# Side-chain changes in an antibody Fv modelled against biphenyl 2,3-dioxygenase subunit beta

The target was bacterial biphenyl 2,3-dioxygenase subunit beta: MISPELEREVVTFLLREAELLDEGRYQEWLALLTEDVRYIVPVQVTGEVETEQEVSMNHLDEDRASLELRIRRLETPYAWAERPRSRTRHFLSNIRVYPGERADEVLVRSNLLLVRSRGDDSQAEWISGERQDLLRRVNGEWRLARRVVVLDHSVVPVRSLSMLL

The starting Fv, numbered sequentially along each chain, was: VH: EVQLVESGGGLVQPGGSLRLSCAASGFLFDFFIIHWVRQAPGKGLEWVAKIITLHDITYYADSVKGRFTISADTSKNTAYLQMNSLRAEDTAVYYCSRESLRHGGATLEYWGQGTLVTVSS VL: DIQMTQSPSSLSASVGDRVTITCRASQDISSYLAWYQQKPGKAPKLLIYSDSKLASGVPSRFSGSRSGTDFTLTISSLQPEDFATYYCQQYYSAFTFTFGQGTKVEIK

The two are predicted to dock like this:
Amino acid sequence: MISPELEREVVTFLLREAELLDEGRYQEWLALLTEDVRYIVPVQVTGEVETEQEVSMNHLDEDRASLELRIRRLETPYAWAERPRSRTRHFLSNIRVYPGERADEVLVRSNLLLVRSRGDDSQAEWISGERQDLLRRVNGEWRLARRVVVLDHSVVPVRSLSMLL
Amino acid sequence: EVQLVESGGGLVQPGGSLRLSCAASGFLFDFFIIHWVRQAPGKGLEWVAKIITLHDITYYADSVKGRFTISADTSKNTAYLQMNSLRAEDTAVYYCSRESLRHGGATLEYWGQGTLVTVSS
Amino acid sequence: DIQMTQSPSSLSASVGDRVTITCRASQDISSYLAWYQQKPGKAPKLLIYSDSKLASGVPSRFSGSRSGTDFTLTISSLQPEDFATYYCQQYYSAFTFTFGQGTKVEIK
């Protein structure tokens, strides 16, 4: 069984990760990933996919290299200078920690509510779903090794898929 | 410790139906992606379908779309393959497999023993 | 669909030989290529993932490499337990996964 101390460590890691993403500290977030990280968002978007950029977001299955590329695009001046800056807020709840298959691993389920606000938009966007995470201890520190995010919406606005979940 | 056990194979006539089961043990079923892969006698491996078990998110090979349905019952730690409108070319050993956690992508680290489906008149 | 063309379809070799098997993808699949070993009457066993990384418990005589869309499995010194059929598998696509047709390695 998972000890209360181990559970607390895992929750602390997840909250730290969310803080980094909300503050746009993407290089520090990348440092929380394993080299073999796998990031999956199985999204089924029907009907209203309009562009080649939007089509590639129907189902995400990314490795470290592709996440680094996505981060680079989020940090580009063109992404910021040509449109209002957005703010994100990751709300995590219902965090459940389970033993992994190795002593240095844990499995985690959590609920995510992600809210994005743009400075010139009166309505915030929100998206909800469930995360299934594999965390691995590397040199005494927790890192994210796998994330599967199953979104609650069968049709997701493509703008929402550009966010790190 | 991780085990996958297929069952439900047998002889069936063309146009018939059959339901395969993949009973899983030794791991937290809800966290994993389960695949079916088949192998016709004397032939190579062919991917059939996969399921993200917790939310029943499914994907199929073109050769079986509309005829086969993969599903999961998380309360029983079991995945299923419902095969309808069977054809002679569906004759194969059917394996279920679990994706690895550590080997990036959809690599198939754990496999069952397989169950034979024979479609013959 | 991404097609995987595997060659040769079979080969004969002796214990101690260096064996090379090739798999070509019909498009760029990055490093998303796995190799499996299958012995008669048994399920496949994962050998190599990410084109070159050894799965747990796989002997170091197995290695993988990539040049563009060409992938190679090498057995540096063939052992008696290595007589089997070998398959490559792409996992680049989120929607479909394809295997090569297989290469049977037989005792000479």

All structures were predicted, and every binding outcome came from scoring their computed interfaces rather than from measurement.

## VH R98Y + VH L101G

The first mutant altered two CDR-H3 residues. VH R98 had formed a salt bridge with target E101, and VH L101 had rested against target L134 and R146. The pair was predicted to be severely damaging, and the starting design remained the baseline. The mutant could not be placed reliably on the target. Removing a charge pair and a hydrophobic contact together probably deprived the loop of its anchorage, although the two effects could not be separated.

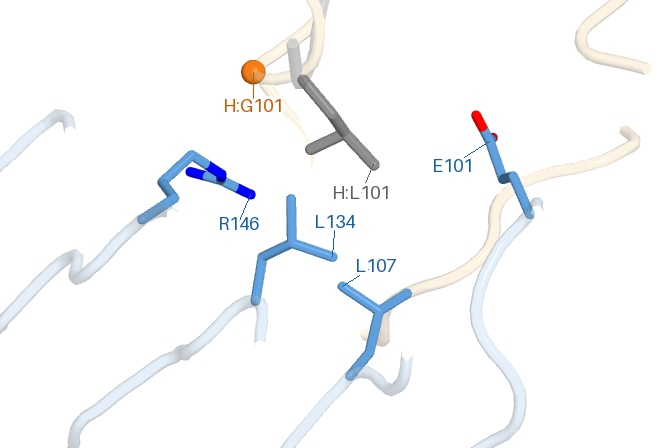
VH L101G laid onto the earlier design's pose, with the old side chain gray, the new one orange and target E101, L107, L134 and R146 blue. The close-ups each come from a single predicted structure, whose polar contacts are dashed; the description keeps to bonds found in a majority of the models.

## VH L54Y + VH A106D

VH L54, in CDR-H2, had lain against target R109 and Q132, while VH A106, in CDR-H3, only grazed target R38. This mutant ranked lower than the baseline. The tyrosine met target E130 instead, and the aspartate found no lasting partner. New salt bridges appeared elsewhere, but VH F31 lost its backbone hydrogen bond to target R146 and VH L101 left target L134, losses that may have outweighed the gains.

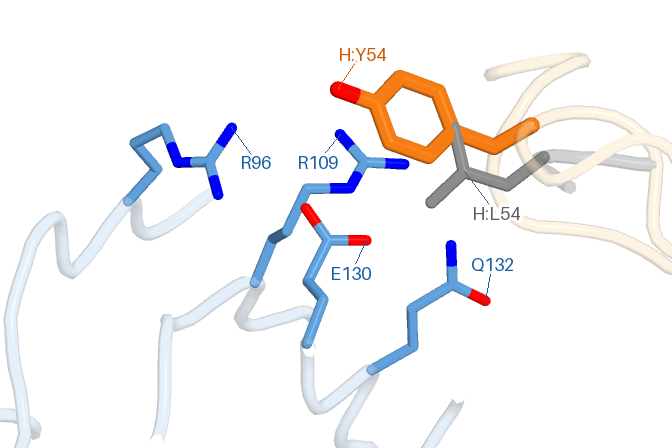
VH L54Y with target R96, R109, E130 and Q132.

## VH F31E + VH I57S

In CDR-H1, VH F31 had nestled among target Y98, L107, V108, R109 and Q132. VH I57, in CDR-H2, had covered target P42 and V150. By the score, the mutant was far inferior. The Fv adopted a different pose, with the glutamate paired to target R159 and the serine making no consistent contact. Polar replacements presumably could not sustain the hydrophobic packing of the original site.

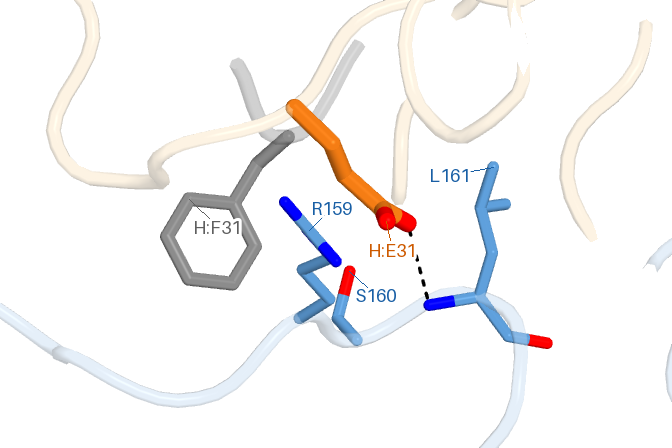
VH F31E with target R159, S160 and L161, the earlier binder laid onto the mutant's pose.

## VH F31M + VH R102T

Here the ring contacting target Y98 and its neighbours was replaced together with VH R102, a CDR-H3 residue lying close to the like-charged target R102. The combination was expected to hurt binding. Methionine retained target L107, R109 and Q132 but lost Y98, V108 and the backbone bond to R146. Threonine hydrogen-bonded to target R136. Any relief of charge repulsion apparently failed to compensate for losing the broad aromatic surface.

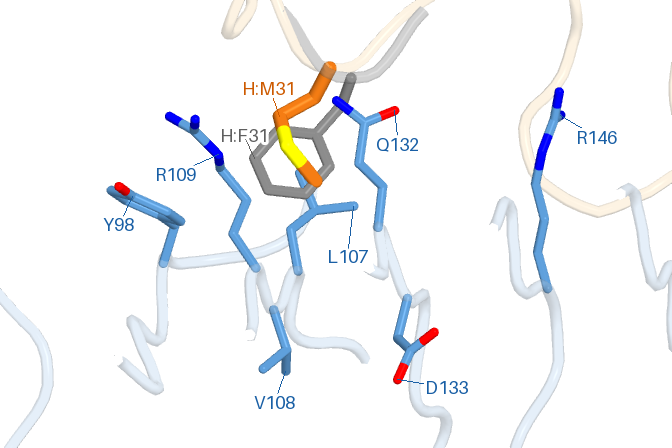
VH F31M among target Y98, L107, V108, R109, Q132 and R146.

## VH G104S + VL S30R

VH G104, in CDR-H3, had only brushed target R38, and VL S30, in CDR-L1, had no regular partner. The mutant ranked higher and became the baseline. The new serine hydrogen-bonded to the backbone of target D36 and V37, while the arginine formed a salt bridge with target D63. Each change gave a little-used position a complementary polar partner, so either or both may have contributed.

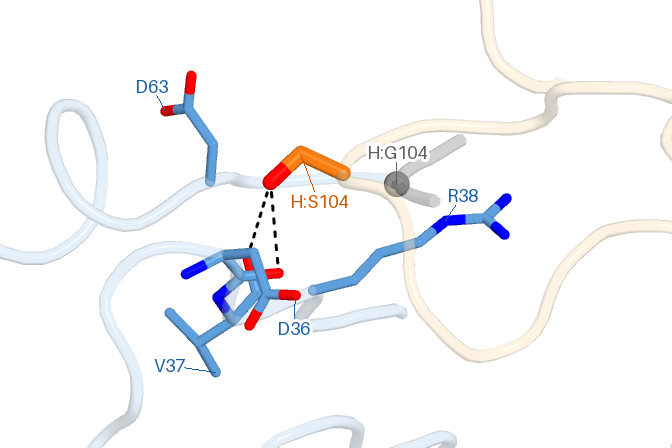
VH G104S with target D36, V37, R38 and D63.

## VH I52Y + VH R102H

VH I52, in CDR-H2, had touched target P42, and VH R102 still faced target R102. These changes were predicted to be advantageous, and both were carried into the baseline. Tyrosine spread across target I40, P42 and V148. Histidine kept contact with target R102 and added a hydrogen bond to target E105. Fuller coverage of a hydrophobic patch and reduced repulsion from a largely neutral side chain were both plausible reasons, though neither was tested alone.

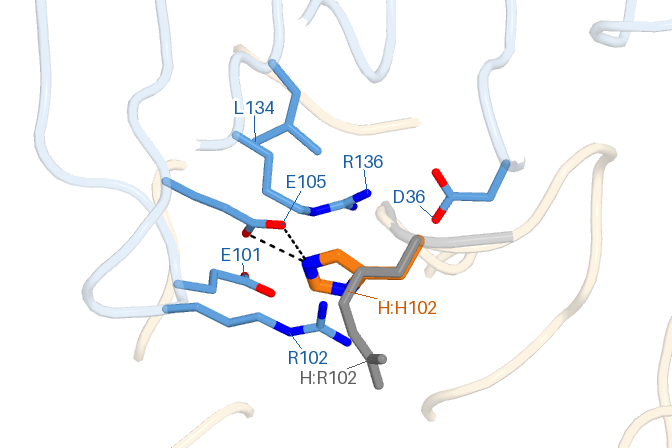
VH R102H with target E101, R102, E105 and R136.

## VH I57L + VH R98K

Two conservative changes addressed VH I57, then against target P42, Q44 and V150, and VH R98, paired with target E101. The mutant ranked far below the baseline. Both new residues kept their predecessors' partners, so the local contacts did not explain the drop. Elsewhere, VH Y52 left target I40, VH Y59 lost its hydrogen bond to target H59, and VH E99 switched its salt bridge from target R38 to R146. Whether this rearrangement mattered was uncertain.

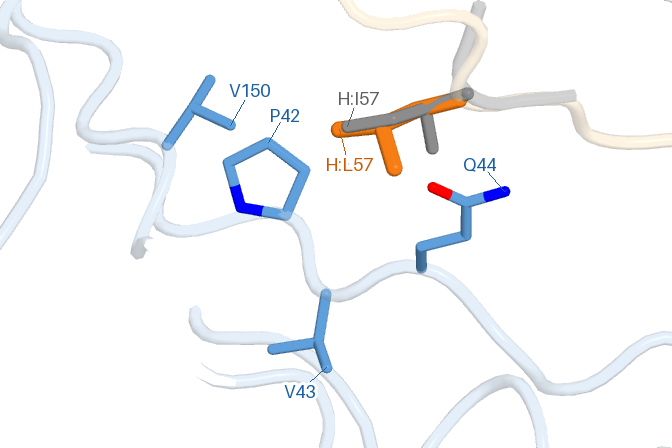
VH I57L beside target P42, V43, Q44 and V150.

## VH L101I + VH E109D

In the baseline, VH L101 contacted target E101, L107, L134 and R146, whereas VH E109, further along CDR-H3, had no stable contact. The pair was predicted to be tolerated, without gain, and was not retained. Isoleucine kept target L134 and R146, which seemingly sufficed, and the aspartate stayed unengaged. VH Y52, VH Y59 and VH E99 lost the same contacts as in the preceding mutant, suggesting that those losses alone had not caused its fall.

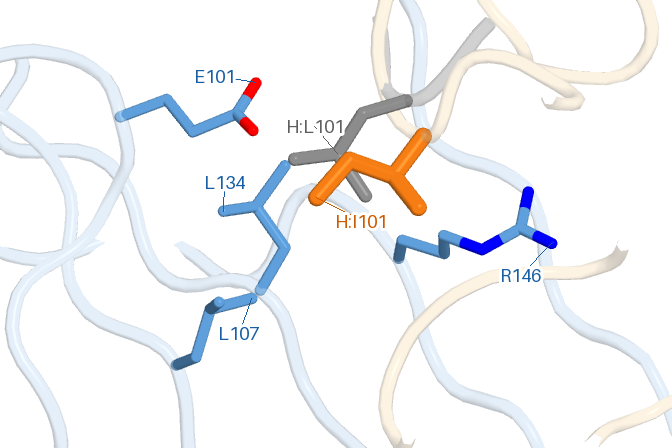
VH L101I with target E101, L107, L134 and R146.

## VH L101I + VH G105T

The same leucine change was combined with one at VH G105, whose backbone had hydrogen-bonded to target R38. The ranking was essentially unchanged, and the baseline stood. Isoleucine retained only target R146, and threonine made just glancing contact with target R38. New hydrogen bonds from VH H102 to target E101 and R136 may have offset these losses.

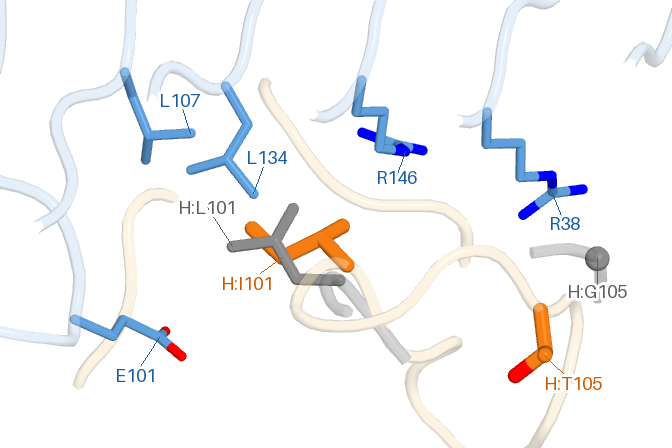
VH L101I + VH G105T with target R38, E101, L107, L134 and R146.

## VH H103G + VL Y92F

VH H103, in CDR-H3, had skimmed target D36 and R38, and VL Y92, in CDR-L3, made no persistent contact. By the score, the mutant was comparable to the baseline, which was kept. Glycine remained marginal and phenylalanine unengaged, although VH L101 lost contact with target R146. Neither the histidine ring nor the tyrosine hydroxyl appeared to contribute much.

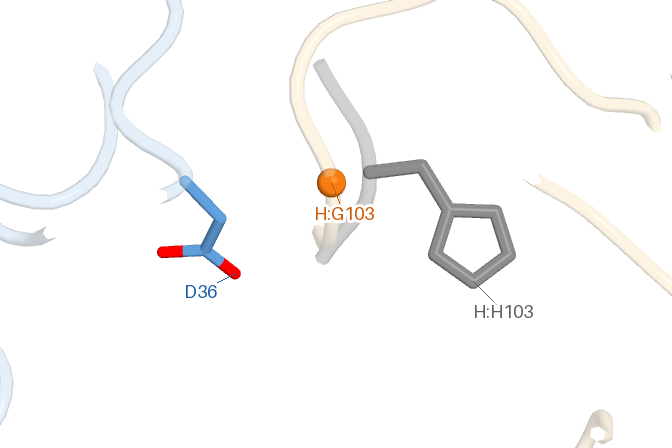
VH H103G near target D36.

## VH D56N + VH L101I

This mutant neutralised VH D56, a CDR-H2 residue without a regular partner, and again replaced the leucine lying on target E101, L107, L134 and R146. It was expected neither to help nor to hurt, and was set aside. Asparagine gained no contact, while isoleucine held target L134 and R146. The charge at VH position 56 therefore seemed dispensable.

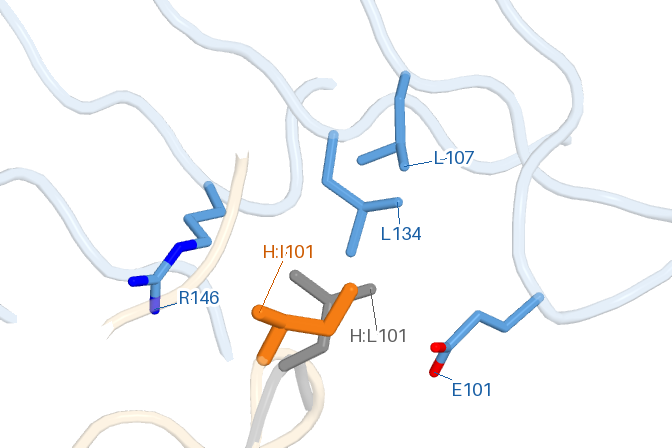
VH L101I beside target E101, L107, L134 and R146.

## VH L28F + VH G105E

VH L28, in CDR-H1, had leaned on target Y98, and VH G105 supplied a backbone bond to target R38. Together the changes were predicted to be highly damaging. Phenylalanine reached target Y98 and P99, while glutamate lost the backbone bond and lay against target I40. VH Y52 left that residue, VH E99 parted from target R38, and VH L101 from target R146. Since threonine had been tolerated at VH position 105, a charge pressed against a hydrophobic surface was a plausible cause, though the phenylalanine could not be excluded.

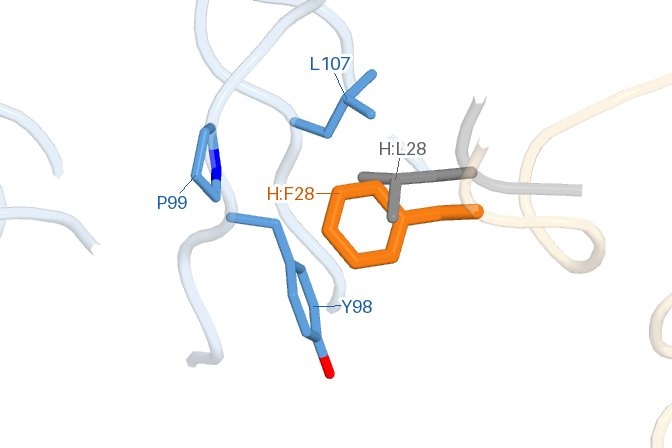
VH L28F with target Y98, P99 and L107.

## VH H55K + VH A106Y

In CDR-H2, VH H55 had hydrogen-bonded to target E130 and touched target V150, while VH A106 lay just within reach of target R38. The mutant was inferior by the score. Lysine kept target V150 but exchanged the E130 bond for bonds to the backbone of target L151 and D152. Tyrosine settled on target R38 and I40. Meanwhile, VH Y52 lost target I40, VH I57 lost target V150, and VH Y59 lost its bond to target H59. The new contacts may have displaced better-fitting ones.

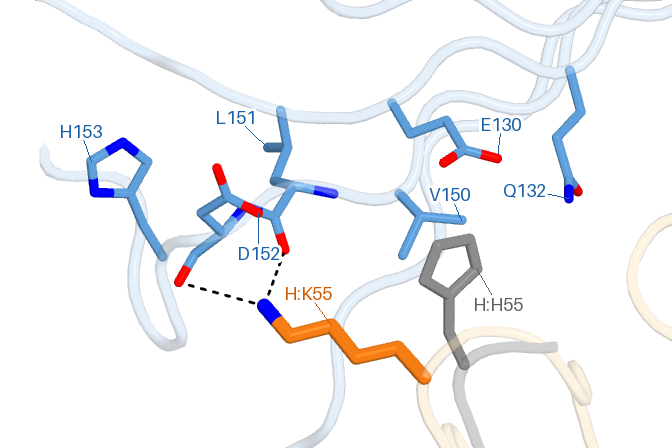
VH H55K with target E130, V150, L151 and D152.

## VH I33W + VL R30F

VH I33, in CDR-H1, had made slight contact with target I40 and R146, and VL R30 was paired with target D63. This combination was expected to hurt. Despite its size, tryptophan only grazed target P42 and R146, and phenylalanine offered nothing in place of the salt bridge. VH Y52 shifted from target I40 and P42 towards Q132 and V150. Either the missing charge pair or crowding by the indole could have been responsible.

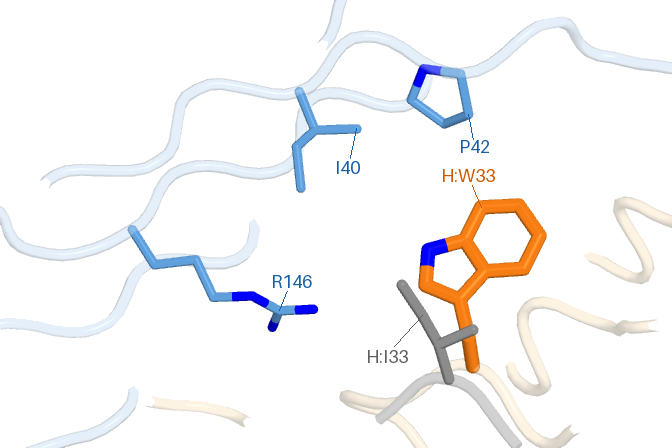
VH I33W near target I40, P42 and R146.

## VH H103G + VL A94S

The histidine on the fringe of target D36 and R38 was changed alongside VL A94, which had rested on target H59 from CDR-L3. The mutant ranked about level with the baseline and was not adopted. Glycine again stayed peripheral. Serine preserved the contact with target H59 and added a hydrogen bond to target D61, perhaps worth little more than the bonds to water it would replace.

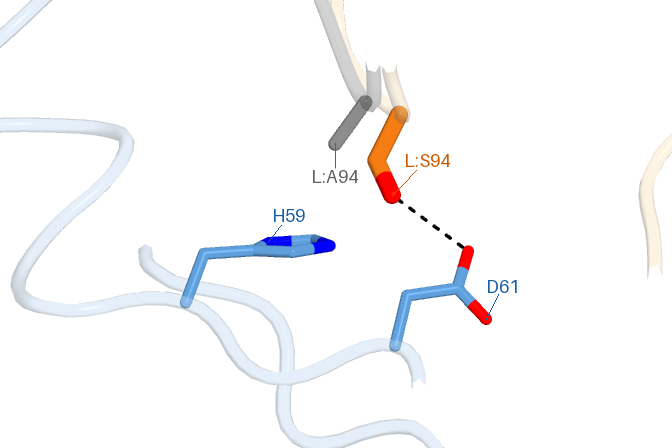
VL A94S with target H59 and D61.

## VH L101I + VL F95R

VL F95, in CDR-L3, had covered target V55, S56 and H59, and VH L101 held its usual site around target L134. Replacing both was predicted to be tolerated, leaving the baseline in place. Arginine touched only target V55, isoleucine kept target L134 and R146, and VH F32 gained contact with target E101. The light-chain ring thus seemed less important than its contacts implied.

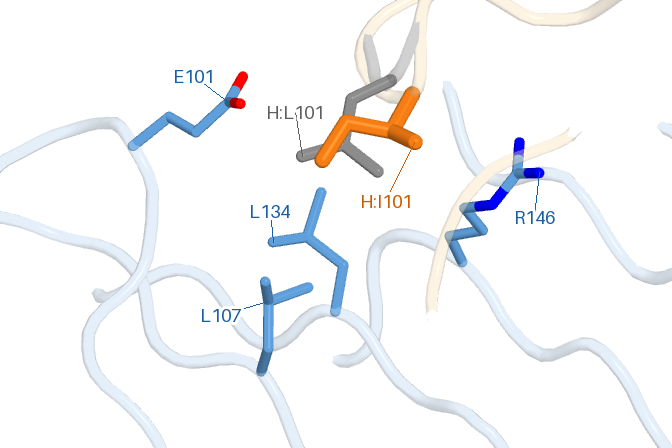
VH L101I shown with target E101, L107, L134 and R146.

## VH F31M + VH G105D

These changes removed the ring seated among target Y98, L107, V108, R109 and Q132, and the glycine bonded to target R38. The mutant ranked lower. Methionine again lost target Y98, V108 and the backbone bond to R146, while aspartate found no lasting partner. VH E99 also lost its salt bridge to target R38. Both methionine at VH position 31 and an acid at VH position 105 had appeared in earlier inferior mutants, so either may have been costly.

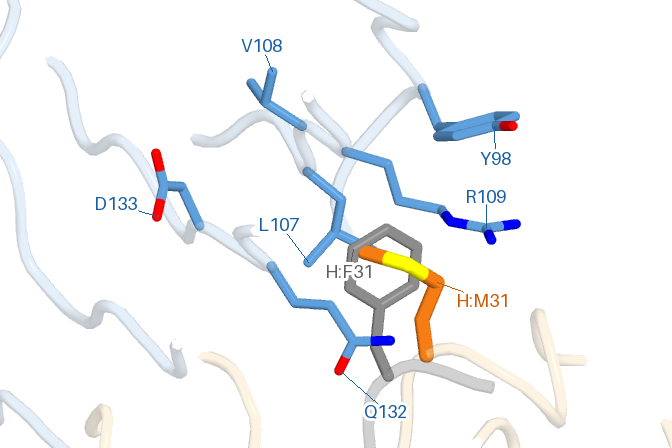
VH F31M with target Y98, L107, V108, R109 and Q132.

## VH I52Y + VH R102H + VH G104S + VL S30R

The best design overall carried these four changes, ranked above the start and had a confidently predicted interface. Its sequence was: VH: EVQLVESGGGLVQPGGSLRLSCAASGFLFDFFIIHWVRQAPGKGLEWVAKIYTLHDITYYADSVKGRFTISADTSKNTAYLQMNSLRAEDTAVYYCSRESLHHSGATLEYWGQGTLVTVSS VL: DIQMTQSPSSLSASVGDRVTITCRASQDIRSYLAWYQQKPGKAPKLLIYSDSKLASGVPSRFSGSRSGTDFTLTISSLQPEDFATYYCQQYYSAFTFTFGQGTKVEIK

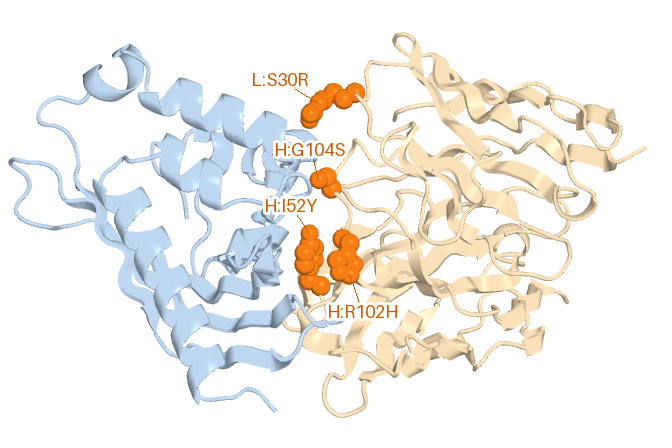
The whole final complex, with the target pale blue, the binder pale orange and side chains differing from the start as orange spheres.

The predictions favored an interface carried mainly by the heavy chain. Its core comprised an aromatic VH F31 against target Y98 and L107 to R109, with VH Y52 and VH I57 over the hydrophobic patch of target I40, P42, V148 and V150. At VH position 101, either leucine or isoleucine suited the surface around target L134 and R146.

Around this core, the preferred design matched the target's polar groups: VH R98 with target E101, VL R30 with target D63, VH H55 with target E130, and a small hydroxyl at VH position 104 with the backbone of target D36 and V37. It also placed histidine rather than arginine beside target R102. VH positions 56, 103 and 109 and VL positions 92, 94 and 95 accepted the replacements tried.

Because every mutant carried two changes, the individual cautions remained inferences. The predictions argued against removing the VH F31 ring, stripping the side chain from VH position 101, placing acids at VH positions 105 or 106, or adding large rings at VH positions 33 or 106. They also counselled keeping VH I57 and VH R98, where even a conservative pair of changes was predicted to be severely damaging to binding.